# Designing a minibinder against a Cwf19-like protein

The surface this binder covers is made largely of loops, with exposed hydrophobic side chains, backbone groups available for hydrogen bonding and a scattering of charges. It belongs to a Cwf19-like C-terminal domain-containing protein from Rhabditomorpha, and the sequence here may be just one domain. All structures and outcomes below come from model predictions, not experiments.

Target sequence: MYTRETERNKTKMPSQRMTKSSCFDVVLLVVERNSENDDKYAPGCPRNQERCDDGPRNKQPVGPCWFCLSNVDAEKHLVVAIGTHCYAAMPKGPLTEDHVMVLSVGHIQSQVAAPVEVRDEIEKFKNAFTLMANKQGKALVTFERNFRTQHLQVQMVMVDKSSTKALKSSFTSAAACAGFELVTMGPDENLLDMVNEGCPYFVAELPDGSKLFTRNMKGFPLQFGREVLASTPILDCEDKVDWKSCVLAKEEETELVNKLKADFKPFDFTADDDSD

Starting binder, 64 residues: MSSFLNSLSPADRAELEAFYRKNKRILKEIMKDDDPDSPETREILRALAARQAEFFARLEARQQ

In silico complex, binder last:
């Protein structure tokens, strides 16, 4: 269920040149110069425009939304935890055995479109999964792709701590090879100040708390976050970039989710459910 | 839609919170079921979706 948007977006992605060594050489030179000239408001949807031409506008489901928990066809065996405003679930075709997404319970397009209660609960999940990752010698990387999305989903992937030093360069080099620049968000900047509701964006948060951002999503690689994290030296599982190539049987998914629930239980703030 | 939700009065925010808490309880009970695809569960989920749409429509209208 969680992969329907990714599949649709994959079929629209243009051909990309991705020769890592040649792109790497050019990208390092260009990225350093652009970073030094620091233009955080690269071409794309302007901050003060009411909406983008390509931005979704509908707050209600148009047809079935596969990410709404009320959808009778949703694959509920993938659900890890249910909070008041958000829930955590394993995606179809997970990158790792502990790969999760955090999604709003309500039909909300993106973090920028979300009310404060949803954003706060996303942070609670982020913190809880960070603690879980740390216990296992891992660190949490999160990313959100908001481009023609029906429903908010924040991908949360745990990587070995030994790989964390390469994360920023892996993201920035991959973006540059695809013809895009990721801007590092400053300490007093937040996502709501960088993009208007309804406008597309990509954002990644690294274990050190730094965030990498772009509003320029036309032609942006459909599987960008997965491509970066699947690469060497991060997860080294490039055969899993396309989620369809690593879809698991329901029985295996159930076993992985049950293990993940058990690992998450000590950090699971949603178990503090209030009675009426 | 996000901006309307962020501008809610304290009373309306409390009502929204209570609505979400009720939905959370219903969903957690459904997830305990060994057969979540039963006709009873599907009807509960369909009713939940309809109730959610009505709730937000009323809340939105109240803010005009």
């Amino acid at each position: 269920m969680y992969t329907r948007e990714t599949e649709r977006n994959k079929t629209k992605m243009p051909s990309q040149r991705m020769t890592k060594s040649s792109c790497f050489d050019v990208v390092l030179l260009v990225v350093e110069r652009n970073s030094e000239n620091d233009d955080k408001y690269a071409p794309g949807c302007p901050r003060n425009q009411e909406r983008c031409d390509d931005g979704p506008r509908n707050k209600q489901p148009v047809g079935p939304c596969w990410f709404c928990l009320s959808n009778v066809d949703a694959e509920k065996h993938l659900v890890v935890a249910i909070g008041t405003h958000c829930y955590a679930a394993m995606p179809k075709g997970p990158l790792t055995e502990d790969h999760v997404m955090v999604l709003s319970v309500g039909h909300i397009q993106s973090q920028v479109a979300a009310p404060v209660e949803v954003r706060d609960e996303i942070e609670k999940f982020k913190n809880a999964f960070t603690l879980m990752a740390n216990k296992q010698g891992k660190a949490l990387v999160t990313f959100e792709r908001n481009f023609r999305t029906q429903h908010l989903q924040v991908q949360m992937v745990m990587v070995d701590k030994s790989s964390t030093k390469a994360l920023k360069s892996s993201f920035t080099s991959a973006a540059a090879c695809a013809g895009f620049e990721l801007v590092t968000m400053g300490p007093d900047e937040n996502l709501l100040d960088m993009v208007n509701e309804g406008c597309p964006y990509f954002v990644a948060e690294l274990p050190d708390g730094s965030k990498l951002f772009t509003r320029n999503m036309k032609g942006f690689p459909l599987q960008f976050g997965r491509e970066v994290l699947a690469s060497t030296p991060i997860l080294d599982c490039e055969d899993k970039v396309d989620w369809k190539s690593c879809v698991l049987a329901k029985e295996e998914e159930t076993e992985l989710v049950n293990k993940l629930k058990a690992d998450f239980k000590p950090f699971d703030f949603t178990a503090d459910d209030d009675s009426d | 839609m996000s901006s309307f939700l962020n501008s809610l009065s304290p009373a309306d925010r409390a009502e929204l919170e209570a609505f979400y808490r009720k939905n959370k309880r219903i969903l957690k009970e459904i997830m305990k079921d060994d057969d979540p695809d039963s006709p009873e569960t599907r009807e509960i989920l369909r009713a939940l979706a309809a109730r959610q749409a009505e709730f937000f429509a009323r809340l939105e209208a109240r803010q005009q």

The binder's N-terminal loop starts beside target A113 and P115. Its first helix runs past target E117, H85, I82 and L69, and its second meets target V72 and K76. Every mutation is in the binder, and each design is built on, and compared with, the best design so far.

## Design 1: K24->V + D37->L

The binder bearing K24->V + D37->L is predicted to engage the target less tightly than the starting design does. K24, in the first helix, lies against target I82 and G83, hydrogen bonds to the T270 backbone and pairs with D273. Valine can make neither polar interaction. Loop residue D37 has no stable contact, so losing the lysine is the likelier cause, though the variant cannot be placed reliably.

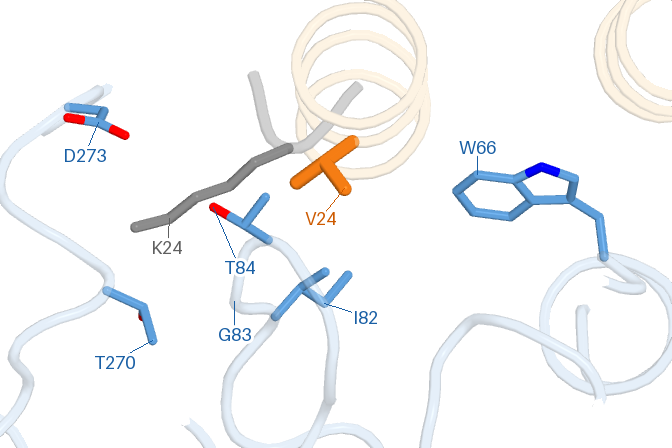
K24->V near target I82, G83, T270 and D273, with the old side chain gray, the new one orange and target residues blue. The close-ups each come from a single predicted structure, whose polar contacts are dashed; the text counts only contacts that most of the models share.

## Design 2: S2->R + L48->I

If S2->R + L48->I is introduced, predicted binding stays about the same. S2 hydrogen bonds to the target's A113 backbone. Arginine reaches further, to V112, A114, L192 and E197, but also approaches the target's positive R119, which may cancel the benefit. In the second helix, I48 only grazes target S70, while L45 loses touch with target K76.

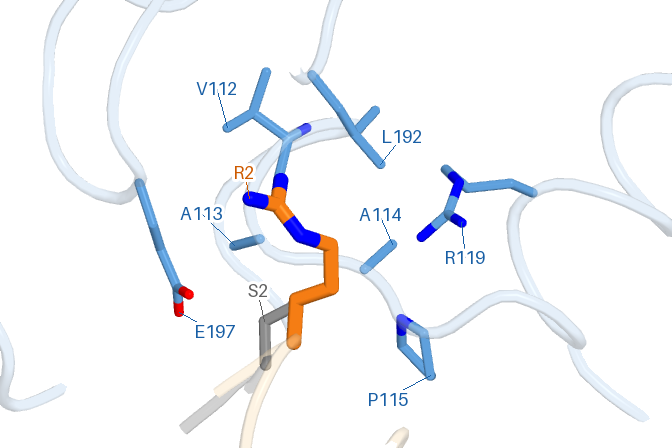
S2->R beside target V112, A113, R119, L192 and E197.

## Design 3: K24->D + Q52->H

Given K24->D + Q52->H, the binder is expected to bind worse. No dependable complex emerges, but aspartate would put a negative charge where lysine paired with target D273. Q52 has no regular contact to lose. As with valine, the simplest reading is that position 24 benefits from a long, positive side chain.

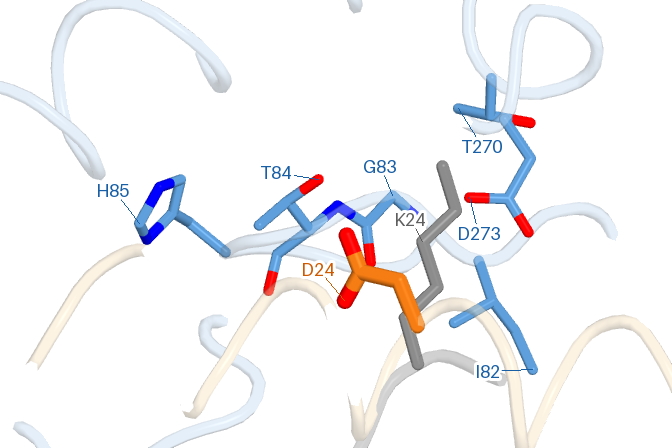
K24->D laid onto the earlier pose, near target I82, T270 and D273.

## Design 4: M1->E + R21->K

With M1->E + R21->K, the computed outcome is essentially no change. The binder's first residue trades target K59 for H107, and its L5 picks up target I108. Position 21 stays positive and still only brushes target T84, now also D276. A chain end and a conservative swap at the rim plausibly have little at stake.

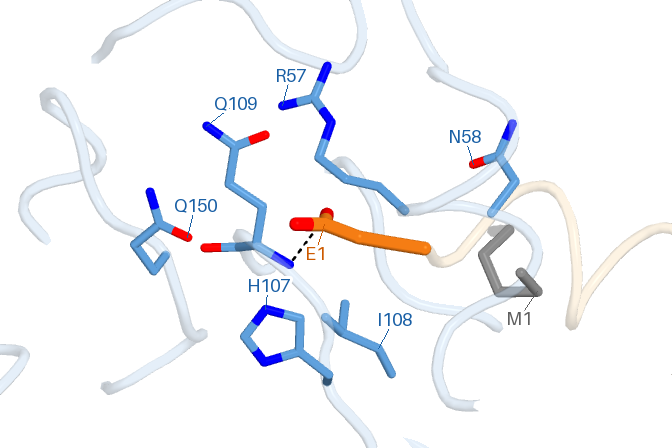
M1->E near target H107 and I108, with the old binder laid onto the new pose.

## Design 5: D37->E + R42->Q

In the D37->E + R42->Q variant, predicted recognition of the target is poorer. R42, in the second helix, rests on target V72, and glutamine is shorter and uncharged. That seems more disruptive than lengthening D37, which has no steady partner, but the variant's placement is too uncertain to tell.

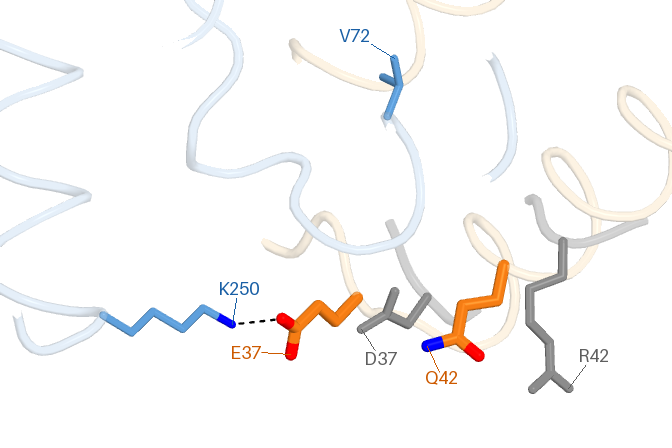
D37->E + R42->Q, shown with target V72 and K250.

## Design 6: S2->R + D34->E

The binder bearing S2->R + D34->E is modelled to hold the target about as tightly as the best design so far. The pose shifts, yet R2 again bonds to the target's V112 backbone, touches A113, A114 and L192, and sits near R119. Loop position 34 makes no lasting contact either way. Again, arginine's extra reach brings no evident gain.

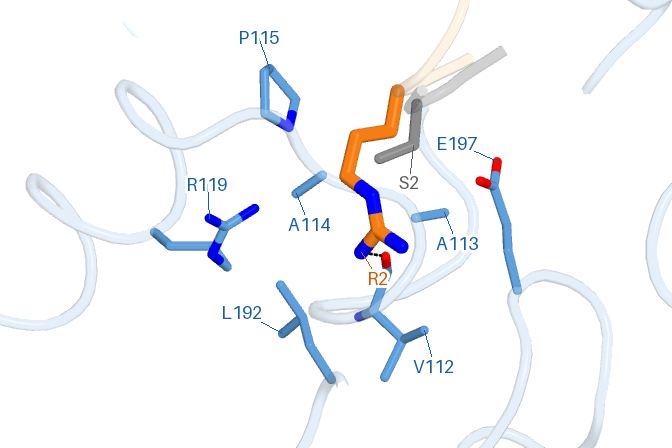
S2->R with target V112, A114, R119 and L192.

## Design 7: N6->W + Y20->E

If N6->W + Y20->E is introduced, binding is predicted to weaken. N6 lies against target P115, and Y20, in the first helix, covers target T84 and H85. Tryptophan may crowd the first site, while glutamate replaces an aromatic surface with a charge at the second. Without a trustworthy pose, either could be responsible.

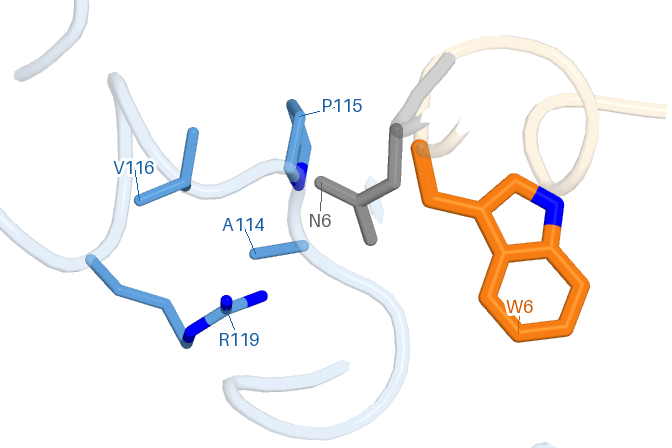
N6->W laid onto the earlier pose, beside target A114, P115 and R119.

## Design 8: N6->E + Q52->L

Given N6->E + Q52->L, the binder is expected to bind worse, and it finds no convincing position on the target. Since Q52 has no steady contact, suspicion falls on the charge placed where N6 meets target P115. Glutamate is costly to shield from water and cannot donate hydrogen bonds as asparagine can.

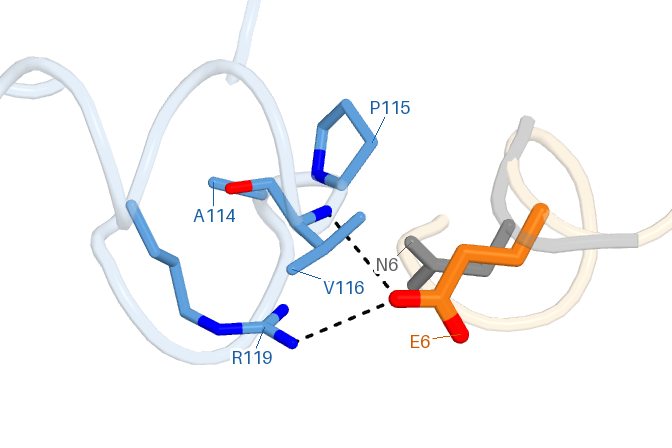
N6->E near target A114, P115, V116 and R119.

## Design 9: N6->E + R46->I

With N6->E + R46->I, the predicted outcome is a decline, again with no reliable complex. R46, in the second helix, only skims target V72. Seeing glutamate fare poorly with a different partner strengthens the case against it at position 6, without isolating it.

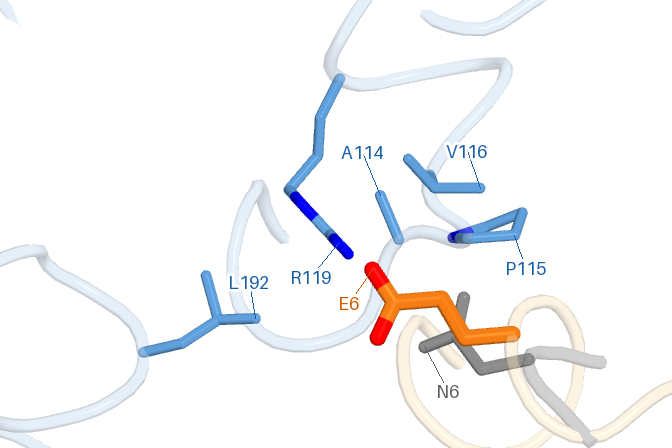
N6->E laid onto the earlier pose, near target P115, R119 and L192.

## Design 10: R21->E + R25->K

In the R21->E + R25->K variant, computed recognition is poorer and the pose is uncertain. These first-helix arginines only graze target T84 and D276 respectively, so direct contacts explain little. Charge might: target D273, D274 and D276 lie nearby, and position 21 accepted lysine in design 4 but now carries an acid.

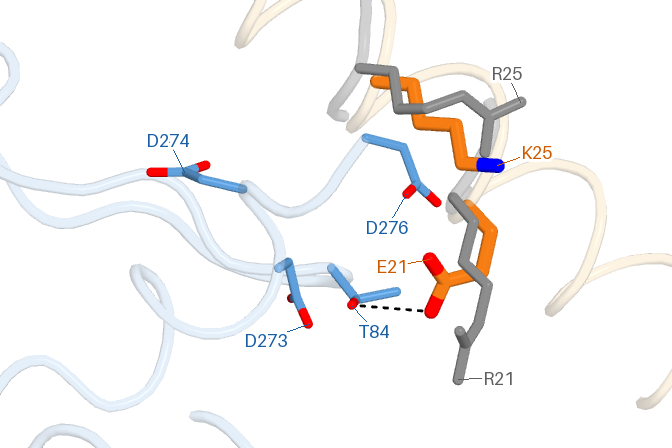
R21->E + R25->K beside target T84, D273, D274 and D276.

## Design 11: S2->K + L27->Y

The binder bearing S2->K + L27->Y is predicted to engage the target far more tightly, and becomes the best design so far. L27 touched target L69. Tyrosine keeps that contact, spreads onto S70 and I82, and hydrogen bonds to the S70 backbone. Around it, binder K24 gains target T84, M31 gains I82, and R42 bonds to the V72 backbone.

K2 gives up serine's hold on target A113 and merely brushes E197. Tyrosine filling a hydrophobic patch with a polar edge is therefore the likelier explanation, although it is not tested alone.

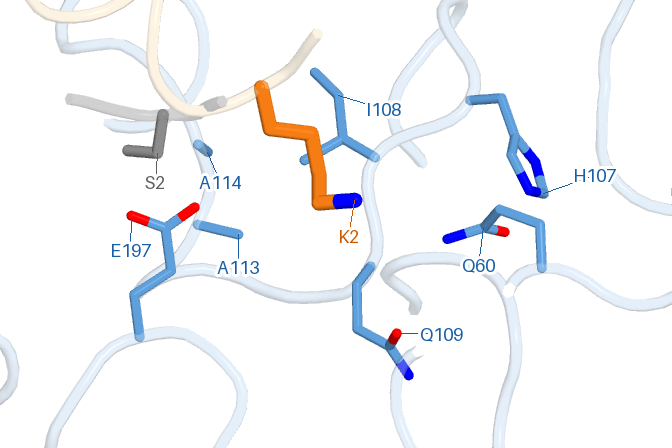
S2->K, shown with target A113, A114 and E197.

## Design 12: R13->I + R42->W

If R13->I + R42->W is introduced, predicted binding weakens sharply and the complex can no longer be modelled with confidence. R13 forms a salt bridge with target E117. R42 now forms one with target D73, besides holding V72. Neither hydrophobic replacement can pair with an acid, so both helices probably lose an anchor.

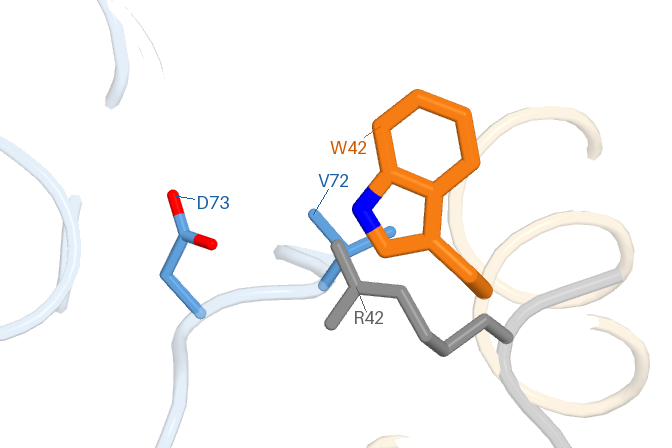
R42->W beside target V72 and D73.

## Design 13: L16->R + E17->V

Given L16->R + E17->V, the binder is expected to bind better, and both mutations are carried forward. L16 had no steady contact, whereas arginine lightly touches target H85, I108, P115 and V118. Valine exchanges E17's hydrogen bond to target H85 for packing against H85 and E117. Together they make the first helix more positive near that target glutamate, which plausibly helps.

Elsewhere, binder N6 gains hydrogen bonds to target A114 and E197, and Y27 reaches target V105, while Y20 slips off H85.

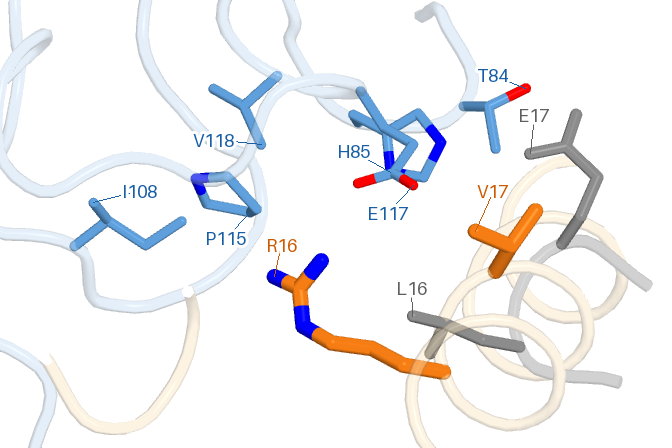
L16->R + E17->V among target H85, I108, P115, E117 and V118.

## Design 14: Y27->W + F56->L

With Y27->W + F56->L, the computed outcome is a large decline, and the binder adopts a different pose. Y27 fitted against target L69, S70, I82 and V105 and bonded to the S70 backbone; tryptophan keeps no stable contact. Its larger ring, lacking the hydroxyl, may not fit. However, position 56 also loses its contacts with target N58 and Q60, so both could contribute.

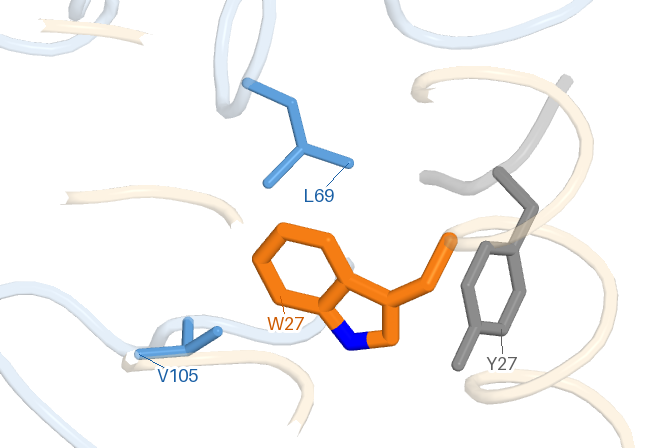
Y27->W near target L69 and V105, with the old binder laid onto the new pose.

## Design 15: N6->K + M31->Y

In the N6->K + M31->Y variant, predicted recognition is better, making this the best design so far. N6 hydrogen bonded to target E197 and the A113 and A114 backbone. Lysine forms a salt bridge with E197, bonds to the V112 backbone and lies along A113 and A114.

Y31 keeps methionine's contacts with target K76, V79 and I82 and adds L69, extending aromatic cover one turn along from Y27. Binder R16 also pairs with target E117, and D37 with target K76, although R42 now sits near that same positive charge.

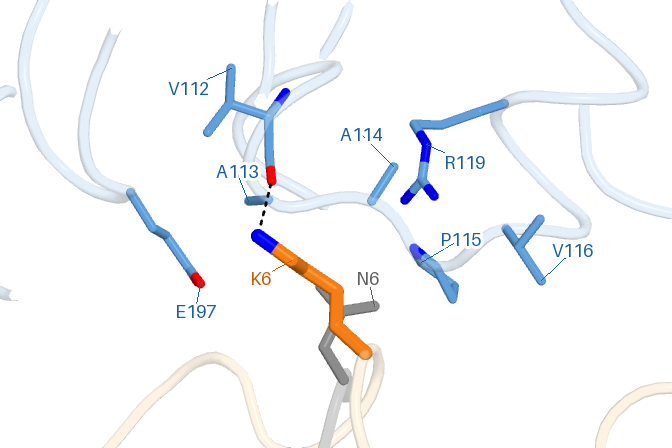
N6->K beside target V112, A113, A114 and E197.

## Design 16: M1->R + S7->R

The binder bearing M1->R + S7->R is predicted to engage the target less tightly than the best design so far. Neither loop position had a stable contact, and only R1 gains a glancing one, with target E197. Binder S3 bonds to the target's A113 backbone, but K6, while packing on E197, now sits near target R119. Excess positive charge may be the problem, though the contacts leave this unclear.

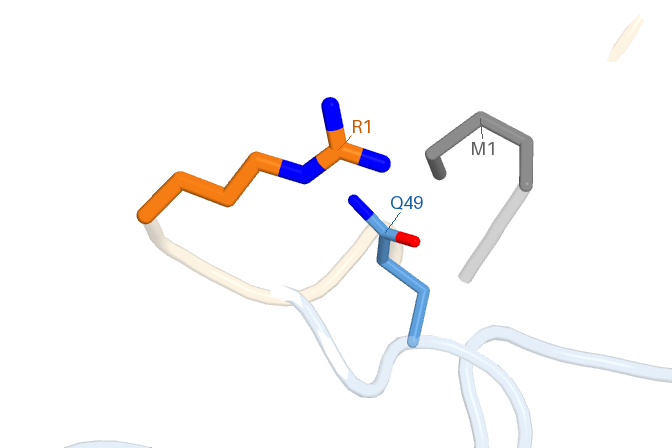
M1->R with target Q49, the old binder laid onto the new pose.

## Design 17: L45->D + A49->K

If L45->D + A49->K is introduced, binding is expected to weaken greatly. L45 nestles against target S70, V72 and K76. Aspartate gives up that packing and faces the like charge of target D73, which probably explains most of the drop, since position 49 only grazes target S70 either way. Binder D37 also loses its pairing with target K76, and K28 a hydrogen bond to target T270.

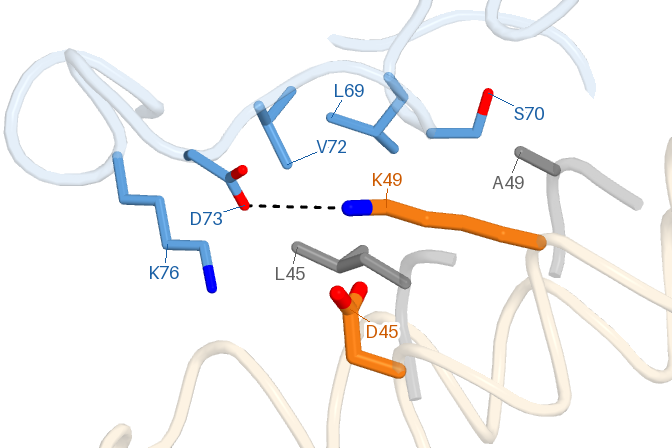
L45->D + A49->K near target S70, V72, D73 and K76.

## Design 18: K6->N + E60->R

Given K6->N + E60->R, the binder is predicted to bind about as well, and neither mutation is kept. Asparagine loses the salt bridge to target E197 but hydrogen bonds to R119 and the A114 backbone. Position 60 makes no steady contact. Binder S3 gains a bond to target A113, while R16 loses its pairing with E117 and K28 its bond to the T270 backbone.

Lysine thus seems dispensable at position 6, which hints that Y31 supplied much of design 15's gain.

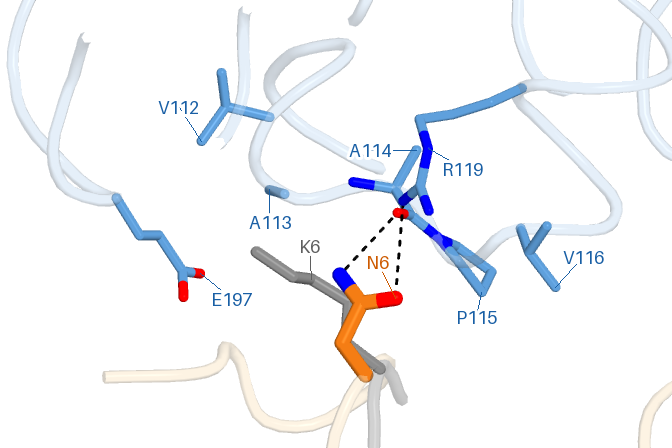
K6->N beside target A114, R119 and E197.

## What this target wants from a binder

The overall best is design 15, carrying S2->K + N6->K + L16->R + E17->V + L27->Y + M31->Y. It has a confidently modelled interface and is predicted to bind far better than the starting design.

Final binder: MKSFLKSLSPADRAERVAFYRKNKRIYKEIYKDDDPDSPETREILRALAARQAEFFARLEARQQ

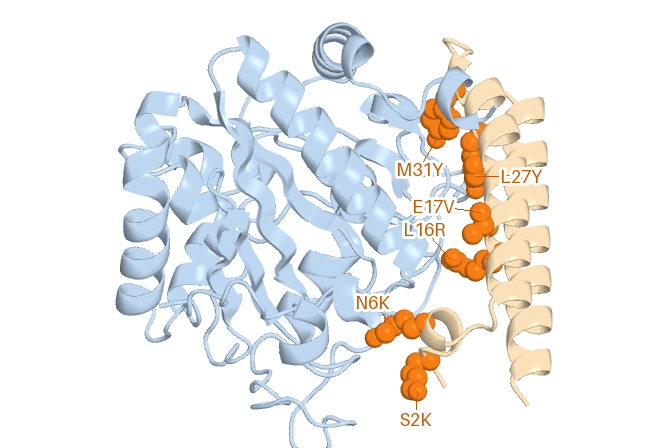
The final complex, with the target pale blue, the binder pale orange and side chains that differ from the start as orange spheres.

The predictions favor tyrosines at binder positions 27 and 31 over the target's L69 and I82 patch, with leucine at 45 against V72. They also favor keeping Y20 over target T84 and H85, with valine beside it at 17.

Around that core, they favor long, positive side chains facing the target's acids and backbone: R16 by E117, R42 by D73, and K24 and K28 by T270. R13, which ends up against target V116, is also worth keeping, and binder D37 complements target K76. Position 6 suits a flexible or compact hydrogen bond donor, either lysine or asparagine.

The predictions disfavor designs with acids at 6, 20, 21, 24 or 45, tryptophan at 6, 27 or 42, or arginines added at both 1 and 7. Because mutations come in pairs, each individual preference remains an inference.